The target is an HTH asnC-type domain-containing protein.

Target sequence: MIDDLDRQIIDQLRVDGRRSFGEIGRSIGLSEASVRARFGRLQRQGVVQVVGMTDSVKLGEMEVHLAVRVHHMPVALVARELSRMPEVRYVASCVGPYDLIADVRCRDLGHLAELLTERVRRVNGVAHAEALTVLEVIKDSYLWAGFRELPAAPGERIIPP

Starting minibinder sequence: GVKLLKETDDEIILEEDGVEVTHELDEATKEYAGMIKGELSVENYKKYGKIADEINKYLEKNGYDTKPLDAQMIIDDEEDPDEIYVFLRAKKRS

Backbone model:
């Protein structure tokens, strides 16, 4: 169960994941220990995670979006098989022309071809999969989801990451 | 080697090892776009990559600046073959 104080902690971390528990506590009226305890619970429950983000294309990695249709198998089982592949960073079920979408990281096109033909194709229930190689990331939702992307309100400061 | 099958002001068609590269030349932008389509496999990826490299060498000798190869790969059910599209891009030097 997530209460209002938990939501306030999450909101602070959305602005800057490096905010200390002391800073958060001063902002919302809780002790540092209380914030730490709440964050620990939220993290164990999988509600929040603080990580560093990278641009894989600028690191020389191949970023690929995989769109999958599933036939004759529960979508959740196919999703689980895809999620076990180390190259797969993200898997979600969706409503639309595809049942699953996934973000994949590969070294190069040869690696992608092997992953698709030797791993993805062998998953029971994959009826169709398209791999779309990212040429350039124009906008990333993780990069614009924060106060720095909004007009400043009077008296507020926009703090870059 | 690479065989020239057709060349006009707005089209060039090349072949290597019996594999035809579908081509388009945009005179307004001086850009060349080529494509190899085939069945997806590790063997065919290596074959088409080698063919694309030979085509790029030909293009470079004939006044084009080439870009790194790119590809689209599709897995389908048993009724349709898996597909790979290898894309060649180049721009003619002025």
């Amino acid at each position: 169960m997530i209460d209002d104080l938990d939501r306030q902690i999450i909101d602070q971390l959305r602005v800057d994941g490096r905010r200390s528990f002391g800073e958060i506590g001063r902002s919302i009226g809780l002790s540092e220990a209380s914030v730490r305890a709440r964050f620990g619970r939220l993290q164990r429950q999988g509600v929040v995670q603080v990580v560093g983000m990278t641009d894989s294309v600028k690191l020389g990695e191949m970023e690929v979006h995989l769109a999958v249709r599933v036939h004759h198998m529960p979508v959740a089982l196919v999703a689980r098989e895809l999620s076990r592949m180390p190259e797969v960073r993200y898997v979600a079920s969706c409503v639309g022309p595809y049942d699953l979408i996934a973000d994949v990281r590969c070294r190069d096109l040869g690696h992608l071809a092997e992953l698709l033909t030797e791993r993805v194709r062998r998953v029971n229930g994959v009826a169709h999969a398209e791999a779309l190689t990212v040429l350039e990331v124009i906008k990333d939702s993780y990069l614009w989801a924060g106060f720095r992307e909004l007009p400043a309100a009077p008296g507020e400061r926009i703090i870059p990451p | 080697g690479v065989k020239l099958l057709k060349e006009t002001d707005d089209e060039i068609i090349l072949e290597e090892d019996g594999v035809e590269v579908t081509h388009e030349l945009d005179e307004a932008t001086k850009e060349y776009a080529g494509m190899i389509k085939g069945e997806l496999s590790v063997e065919n990826y290596k074959k088409y990559g080698k063919i694309a490299d030979e085509i790029n060498k030909y293009l470079e000798k004939n006044g084009y600046d080439t870009k790194p190869l790119d590809a689209q790969m599709i897995i389908d059910d048993e009724e349709d073959p898996d597909e790979i599209y290898v894309f060649l891009r180049a721009k003619k030097r002025s």

All structures here are predictions, and every effect on binding is judged from the computed interface rather than measured.

We begin with I75F/D76E/D82H, which changes two residues in the binder's fourth strand and one in the following loop. The starting design cannot be placed reliably on the target, so the old residues have no contacts we can assign. The mutant ranks lower. Its placement is also uncertain, which leaves no structural explanation.

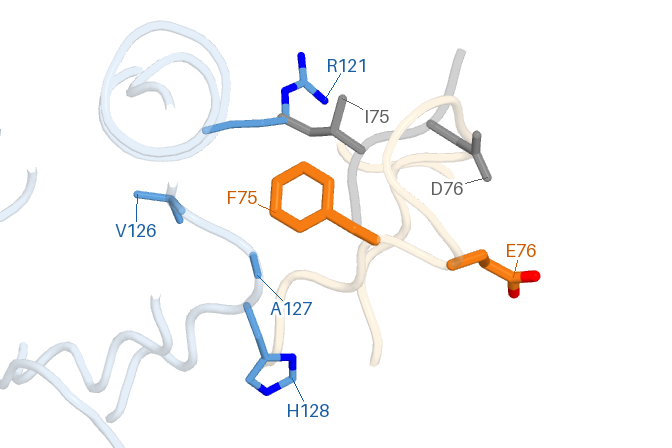
I75F/D76E near target Arg121, Val126, Ala127 and His128, with the old binder superposed on the new pose, old side chains in gray, new ones in orange and target residues in blue. Throughout, dashed lines are the polar contacts of just the one model drawn; some don't hold up in repeat predictions, and the text doesn't count them.

Again from the start, S41T/Y45I/D82Y alters Tyr45 in the binder's first helix and the loop residues Ser41 and Asp82, none with a known partner. Predicted binding is reduced, and no dependable binding mode emerges.

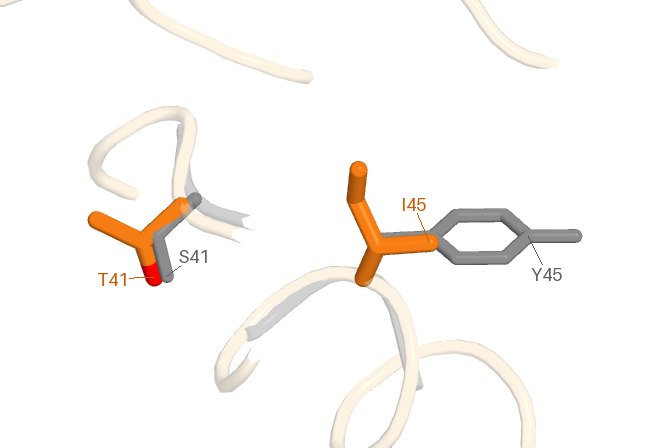
S41T/Y45I in superposed binders, with no target residue near enough to draw.

I75R/D77T puts a positive charge in place of the hydrophobic Ile75 and removes a negative one just beyond the strand. This mutant is a poorer predicted binder than the start. We cannot say what the arginine meets, since the complex remains ill defined.

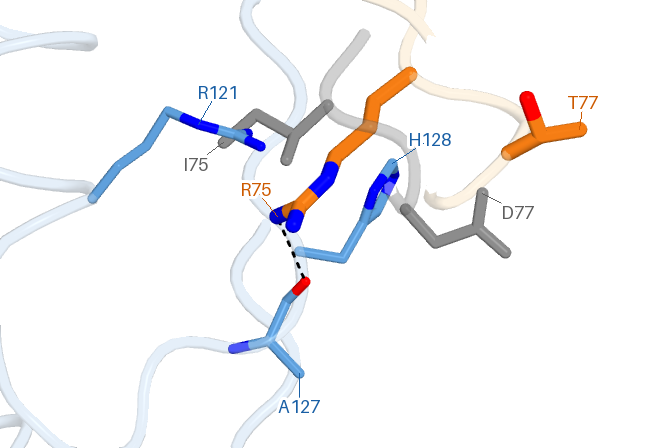
I75R/D77T in superposed binders, beside target Arg121, Ala127 and His128.

V42I/D82E is conservative, adding one carbon each to Val42 in the binder's helix and Asp82 in the loop. It ranks lower than the start, again without an interface firm enough to interpret.

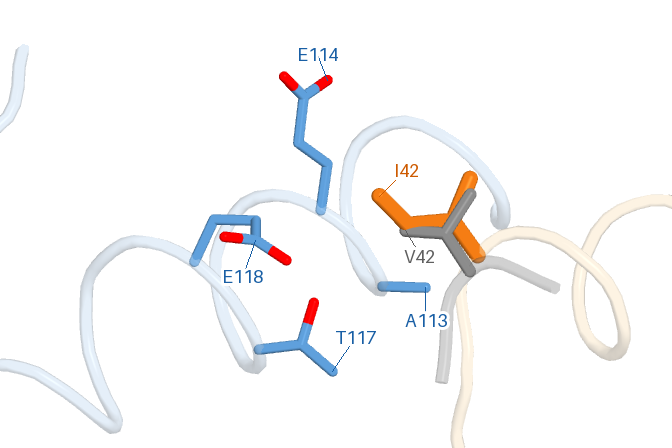
V42I with target Ala113, Glu114, Thr117 and Glu118.

At the same two positions, V42A/D82F trims the valine and trades the acid for an aromatic ring. The pair is expected to hurt binding, and the binder still has no settled position.

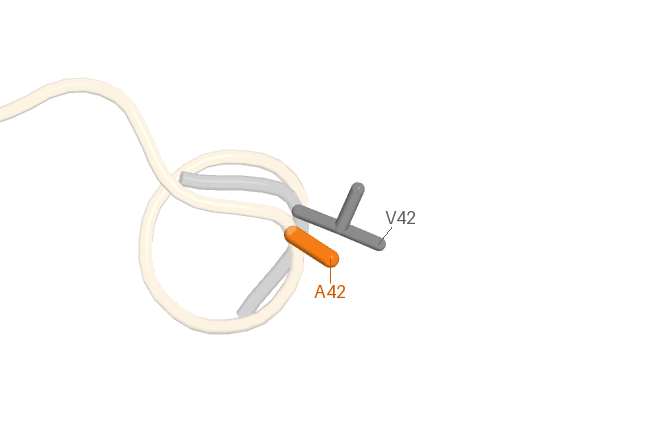
V42A in superposed binders, with no target residue within drawing range.

Y45W/D82E enlarges the aromatic residue on the helix and lengthens the loop's acid. The mutant is predicted to bind more weakly than the start. There are no trustworthy contacts to tell us why.

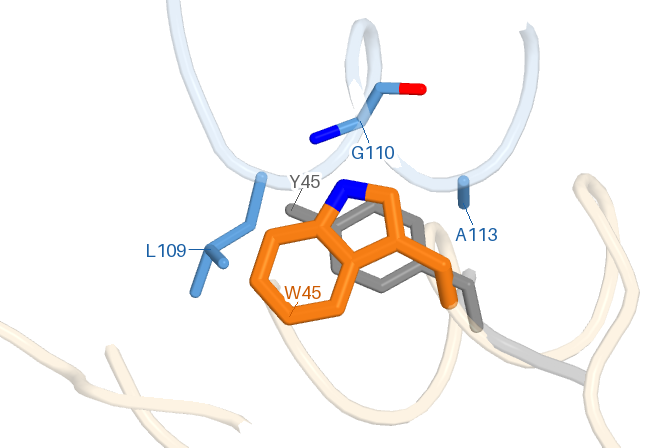
Y45W with target Leu109, Gly110 and Ala113.

M73R/I74N/D82I replaces two hydrophobic residues of the fourth strand with polar ones, while making the loop position hydrophobic. It ranks lower and finds no convincing place on the target, so the starting sequence remains the best design so far.

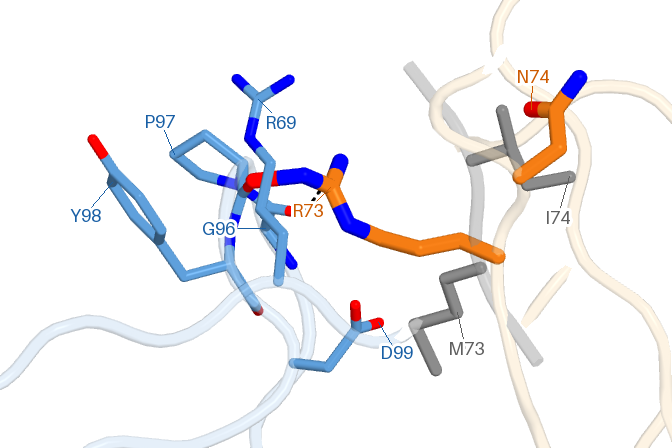
M73R/I74N in superposed binders, near target Arg69, Gly96, Pro97, Tyr98 and Asp99.

Y45A/I75M/D76E removes the ring of Tyr45, exchanges the branched Ile75 for a flexible methionine and lengthens Asp76. This mutant is a far better predicted binder and becomes the best design so far.

There is now a defined interface. The binder's fourth strand pairs with a target strand through backbone hydrogen bonds, from Ala71 to target Thr133, Met73 to Ala131 and Met75 to Ala129. Met75 lies against target Leu116, Val120, Arg121 and Ala129, and its backbone also bonds to His128. Ala45 rests on target Leu109, whereas Glu76 only grazes target Arg121, Ala127 and His128. Plausibly the alanine lets the helix approach where larger residues would obstruct it, while methionine adapts to the hydrophobic patch beside the target strand. The three mutations arrived together, however, so none can take the credit alone.

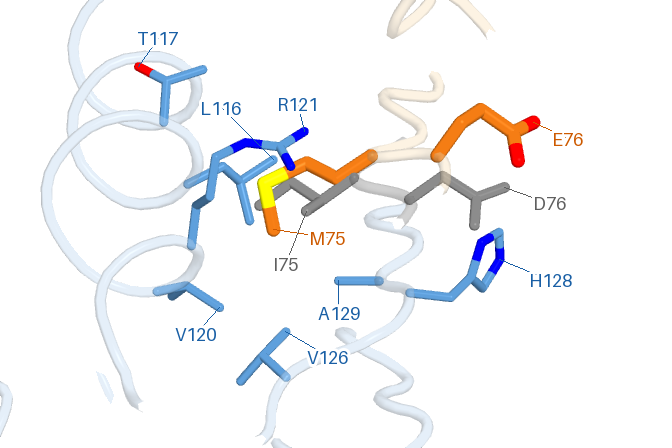
I75M/D76E with target Leu116, Val120, Arg121, His128 and Ala129.

On this new background, L69E/E76V changes binder Leu69, a loop residue lying against target Leu109, and the lightly engaged Glu76. Predicted binding is essentially unchanged, and the mutations are not kept. Glu69 still reaches Leu109, and the backbone of Val76 hydrogen-bonds to target Arg121. Elsewhere, Gln72 loses its contacts with target Glu130, and Met75 its packing against Ala129. Both mutated positions seem tolerant of quite different chemistry, though opposing effects could be cancelling.

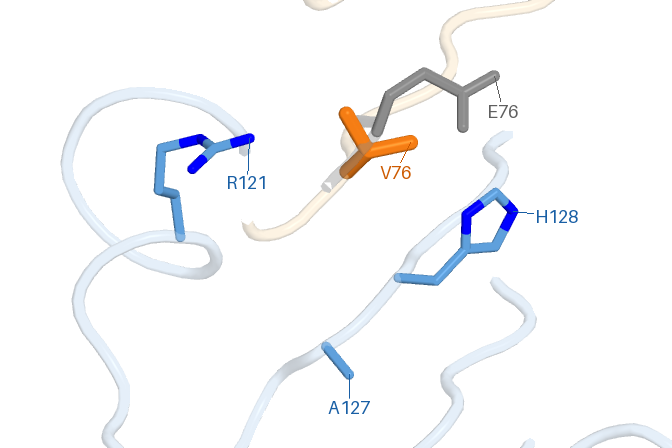
E76V with target Arg121, Ala127 and His128.

L69T/A71K/Q72A changes Leu69 along with two strand residues: Ala71, whose backbone pairs with target Thr133, and Gln72, which hydrogen-bonds to target Glu130 and touches Leu132. The mutant ranks far lower than the best design so far and can no longer be placed reliably. A long, charged lysine may not fit where alanine sits in the paired strand, and shortening Gln72 removes the side chain that reached across to the target. Either could contribute, as could the threonine.

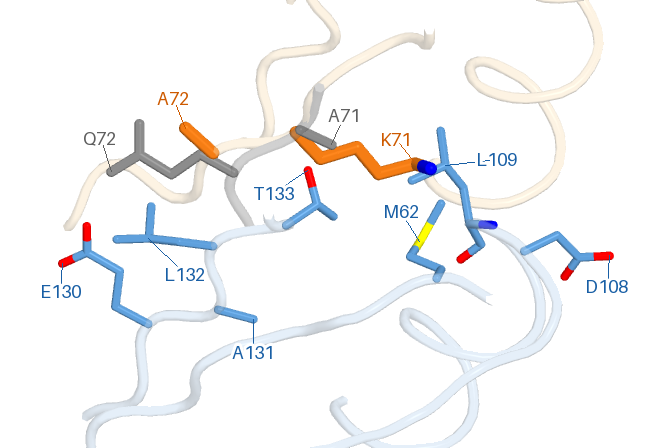
A71K/Q72A overlaid on the earlier pose, with target Met62, Leu109, Glu130, Leu132 and Thr133.

In A45P/D82Y, the residues replaced are Ala45, in contact with target Leu109, and Asp82, which forms a salt bridge with target Arg121. Predicted binding is sharply reduced, and the defined interface disappears. Proline lacks the amide hydrogen used in helical hydrogen bonding and may distort the helix, while tyrosine cannot supply the charge for the salt bridge. This mutant does not separate the two effects.

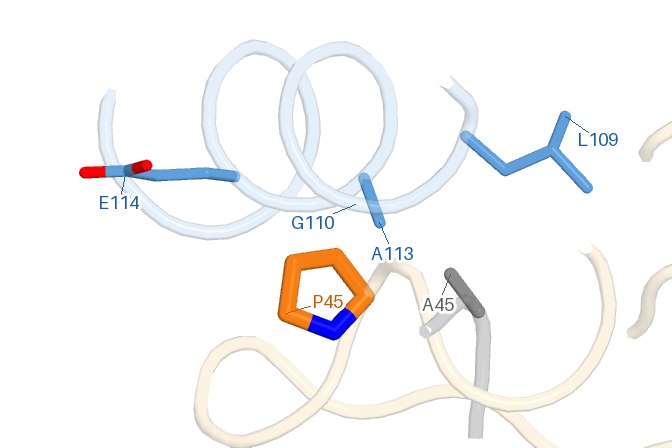
A45P overlaid on the earlier pose, with target Leu109, Gly110, Ala113 and Glu114.

A71S/M73K alters two residues that pair with the target strand. Besides its backbone bond to Ala131, Met73 lays its side chain across Leu109, Leu112, Ala113 and Leu116 of the target helix. The mutant is a much poorer predicted binder, with no dependable docking arrangement. Lysine is similar to methionine in reach, but burying its charge among leucines would be costly. That is the likelier cause, although the added hydroxyl of Ser71 may also matter.

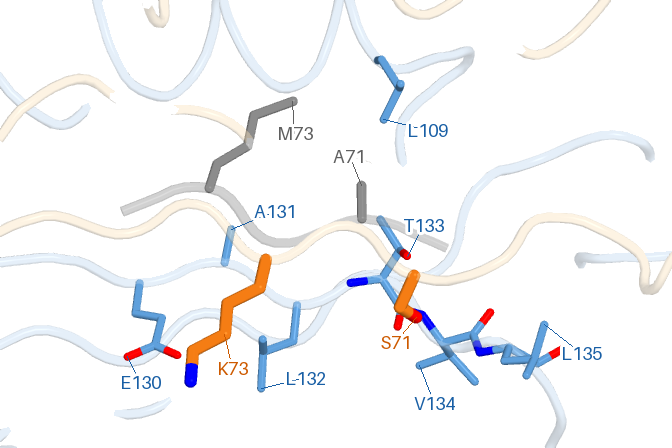
A71S/M73K overlaid on the earlier pose, with target Leu109 and the stretch from Glu130 to Leu135.

V42A/L69D/I74M involves three separate contacts: Val42 with target Ala113 and Glu114, Leu69 with target Leu109, and Ile74 with target Glu130. It is predicted to bind far more weakly, and its position on the target becomes uncertain. Alanine may leave a gap between the two helices, and aspartate could bring a charge close to Leu109. Since glutamate was tolerated at binder position 69, charge there is unlikely to be the whole explanation.

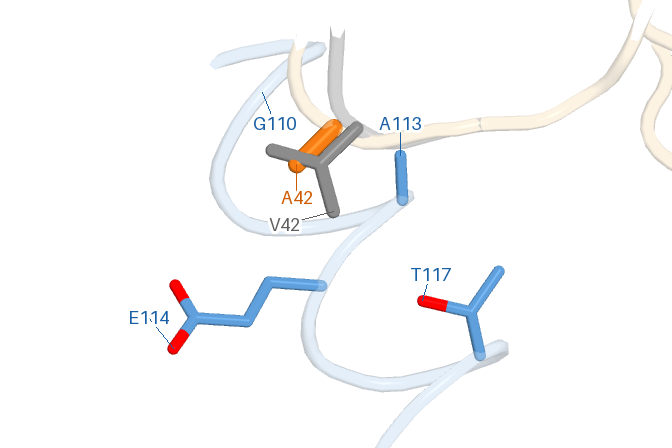
V42A with target Gly110, Ala113, Glu114 and Thr117.

M73I/D82Y puts a different hydrophobic residue in place of Met73, on the target's leucine-rich patch, and replaces the aspartate paired with target Arg121. It ranks far lower, leaving no reliable contacts to inspect. Isoleucine is shorter and branches next to the backbone, so it may fail to cover the patch as methionine does. Yet D82Y was also present in the large drop with A45P, and loss of the salt bridge could contribute to both.

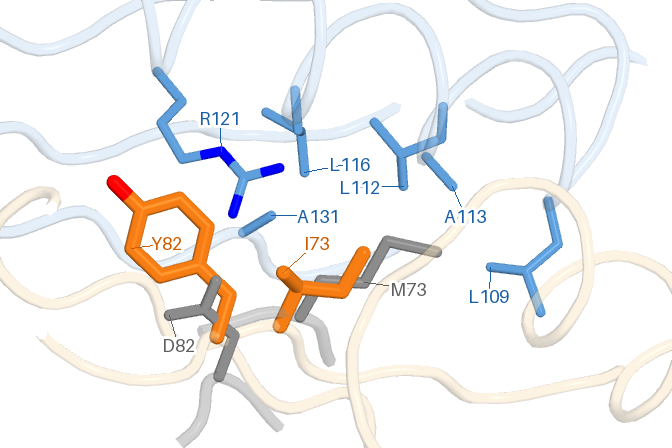
M73I/D82Y with target Leu109, Leu112, Ala113, Leu116, Arg121 and Ala131.

I74Y/D77E enlarges Ile74, which leans on target Glu130, and Asp77, which just brushes target Ala127. The mutant ranks about level with the best design so far and is not carried forward. Tyr74 keeps the Glu130 contact, while Glu77 lies against target Ala127 and His128 and forms a salt bridge with target Arg69. Meanwhile binder Leu69 leaves Leu109, and Gln72 lets go of Glu130. Gains at one end of the strand may be offset by losses at the other.

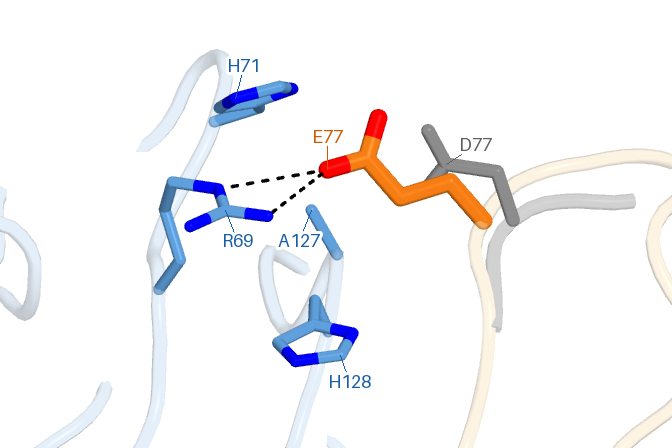
D77E with target Arg69, His71, Ala127 and His128.

G49Q/E76D gives a side chain to Gly49, a helix residue that scarcely reaches target Leu109. It also returns Glu76, loosely associated with target Arg121, Ala127 and His128, to the original aspartate. Predicted binding is improved, making this the best design so far.

Gln49 now lies against Leu109 and hydrogen-bonds to its backbone. Asp76 forms a salt bridge with target Arg69, a hydrogen bond with His128 and, through its own backbone, another with Arg121. Met75 also gains a contact with target Thr117. Glutamine probably fills space that glycine left empty, and it generally suits a helix better, while the shorter acid may position its charge more usefully. Their shares are unknown, but the reversion shows that the modelled interface can hold without Glu76.

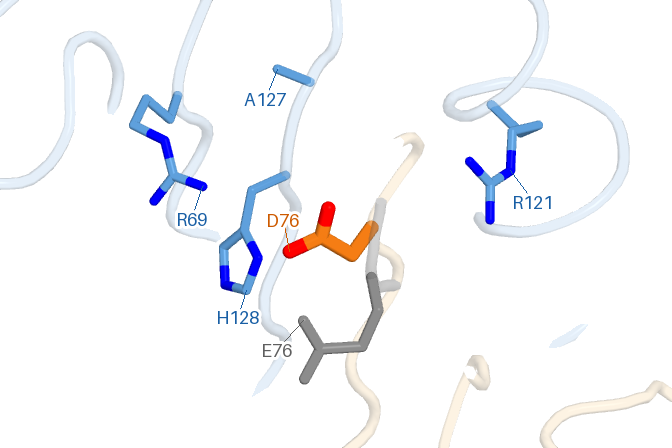
E76D with target Arg69, Arg121, Ala127 and His128.

Building on that design, L69V/D70S shortens two residues at the entrance to the fourth strand. Leu69 by now makes only a glancing contact with target Thr133, and Asp70 hydrogen-bonds to the same threonine. The mutant is predicted to bind more tightly and takes over as the best design so far.

The new residues make only faint contacts, Val69 with target Met62 and Leu109, and Ser70 with target Thr133 and Leu135, which hardly explain the gain. Nearby, binder Lys67 acquires a salt bridge with target Glu136, while Gln72 loses its packing against Glu130. Removing the charge of Asp70 may ease the approach to Glu136, but that is a tentative reading.

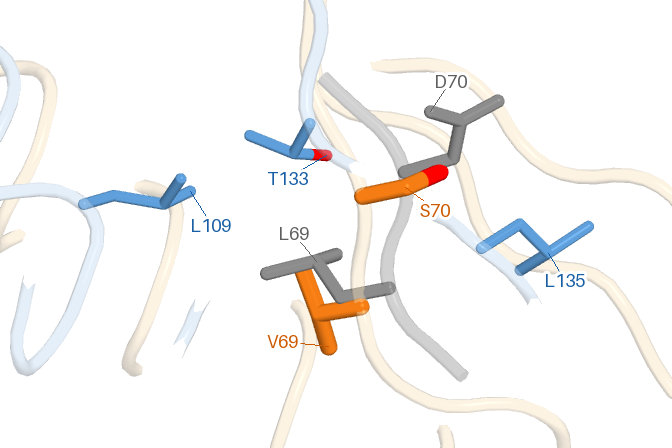
L69V/D70S with target Leu109, Thr133 and Leu135.

A28P/V42I changes Ala28, a loop residue with no consistent target contact, and Val42, which sits against target Ala113 and Glu114. Predicted binding stays about the same, so neither mutation is retained. Pro28 likewise finds no regular partner, and Ile42 meets the same two residues as valine, suggesting that the extra carbon is accommodated but adds little. The salt bridge from Lys67 to target Glu136 is lost, which cautions against treating it as essential.

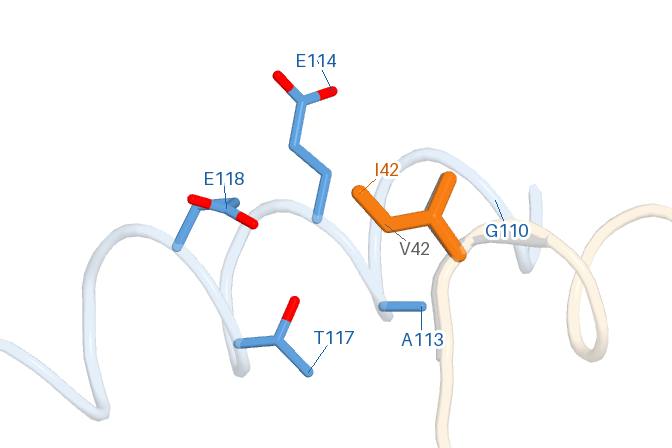
V42I with target Gly110, Ala113, Glu114, Thr117 and Glu118.

The best design overall is therefore the starting sequence with Y45A/G49Q/L69V/D70S/I75M. It ranks far higher than the start, and its interface is predicted with confidence.

Final sequence: GVKLLKETDDEIILEEDGVEVTHELDEATKEYAGMIKGELSVENAKKYQKIADEINKYLEKNGYDTKPVSAQMIMDDEEDPDEIYVFLRAKKRS

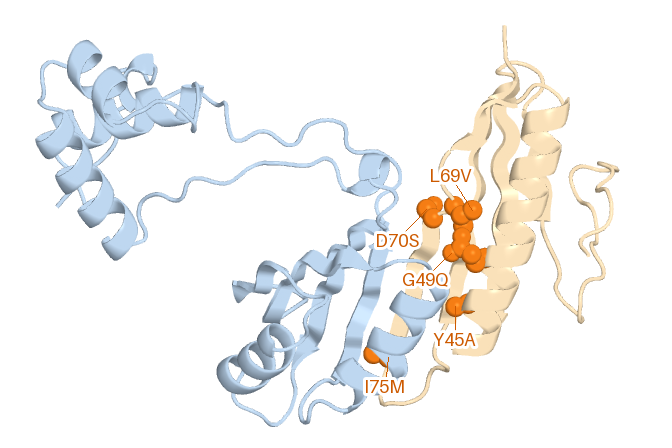
The whole final complex, with the target in pale blue, the binder in pale orange and side chains that differ from the start as orange spheres.

For this target, the predictions favor a binder strand that pairs with the target backbone between Ala127 and Thr133, here through Ala71, Met73, Met75 and Asp77. Positions 73 and 75 appear to want long, flexible hydrophobic side chains. Met73 covers target Leu109, Leu112, Ala113 and Leu116, and Met75 continues over Leu116, Thr117, Val120 and Arg121.

Alongside the strand, they favor a binder helix fitted closely to the target helix. It has a small residue at 45 and glutamine at 49 against target Leu109, and valine or isoleucine at 42 against Ala113 and Glu114. Binder Leu40, Lys46 and Val86 extend this packing. Polar residues line the edge, with Asp82 paired to target Arg121, Asp76 to His128, Gln72 to Glu130 and Lys67 to Glu136, although the last two pairings can lapse with little predicted change. Binder positions 69, 74, 76 and 77 accept some variety.

The predictions argue against lysine at binder position 71 or 73, a branched replacement for Met73, a bulky residue or proline at 45, trimming Val42 to alanine, and giving up the acid at 82. Each was tested alongside other mutations, so these are likely liabilities whose individual costs remain unknown.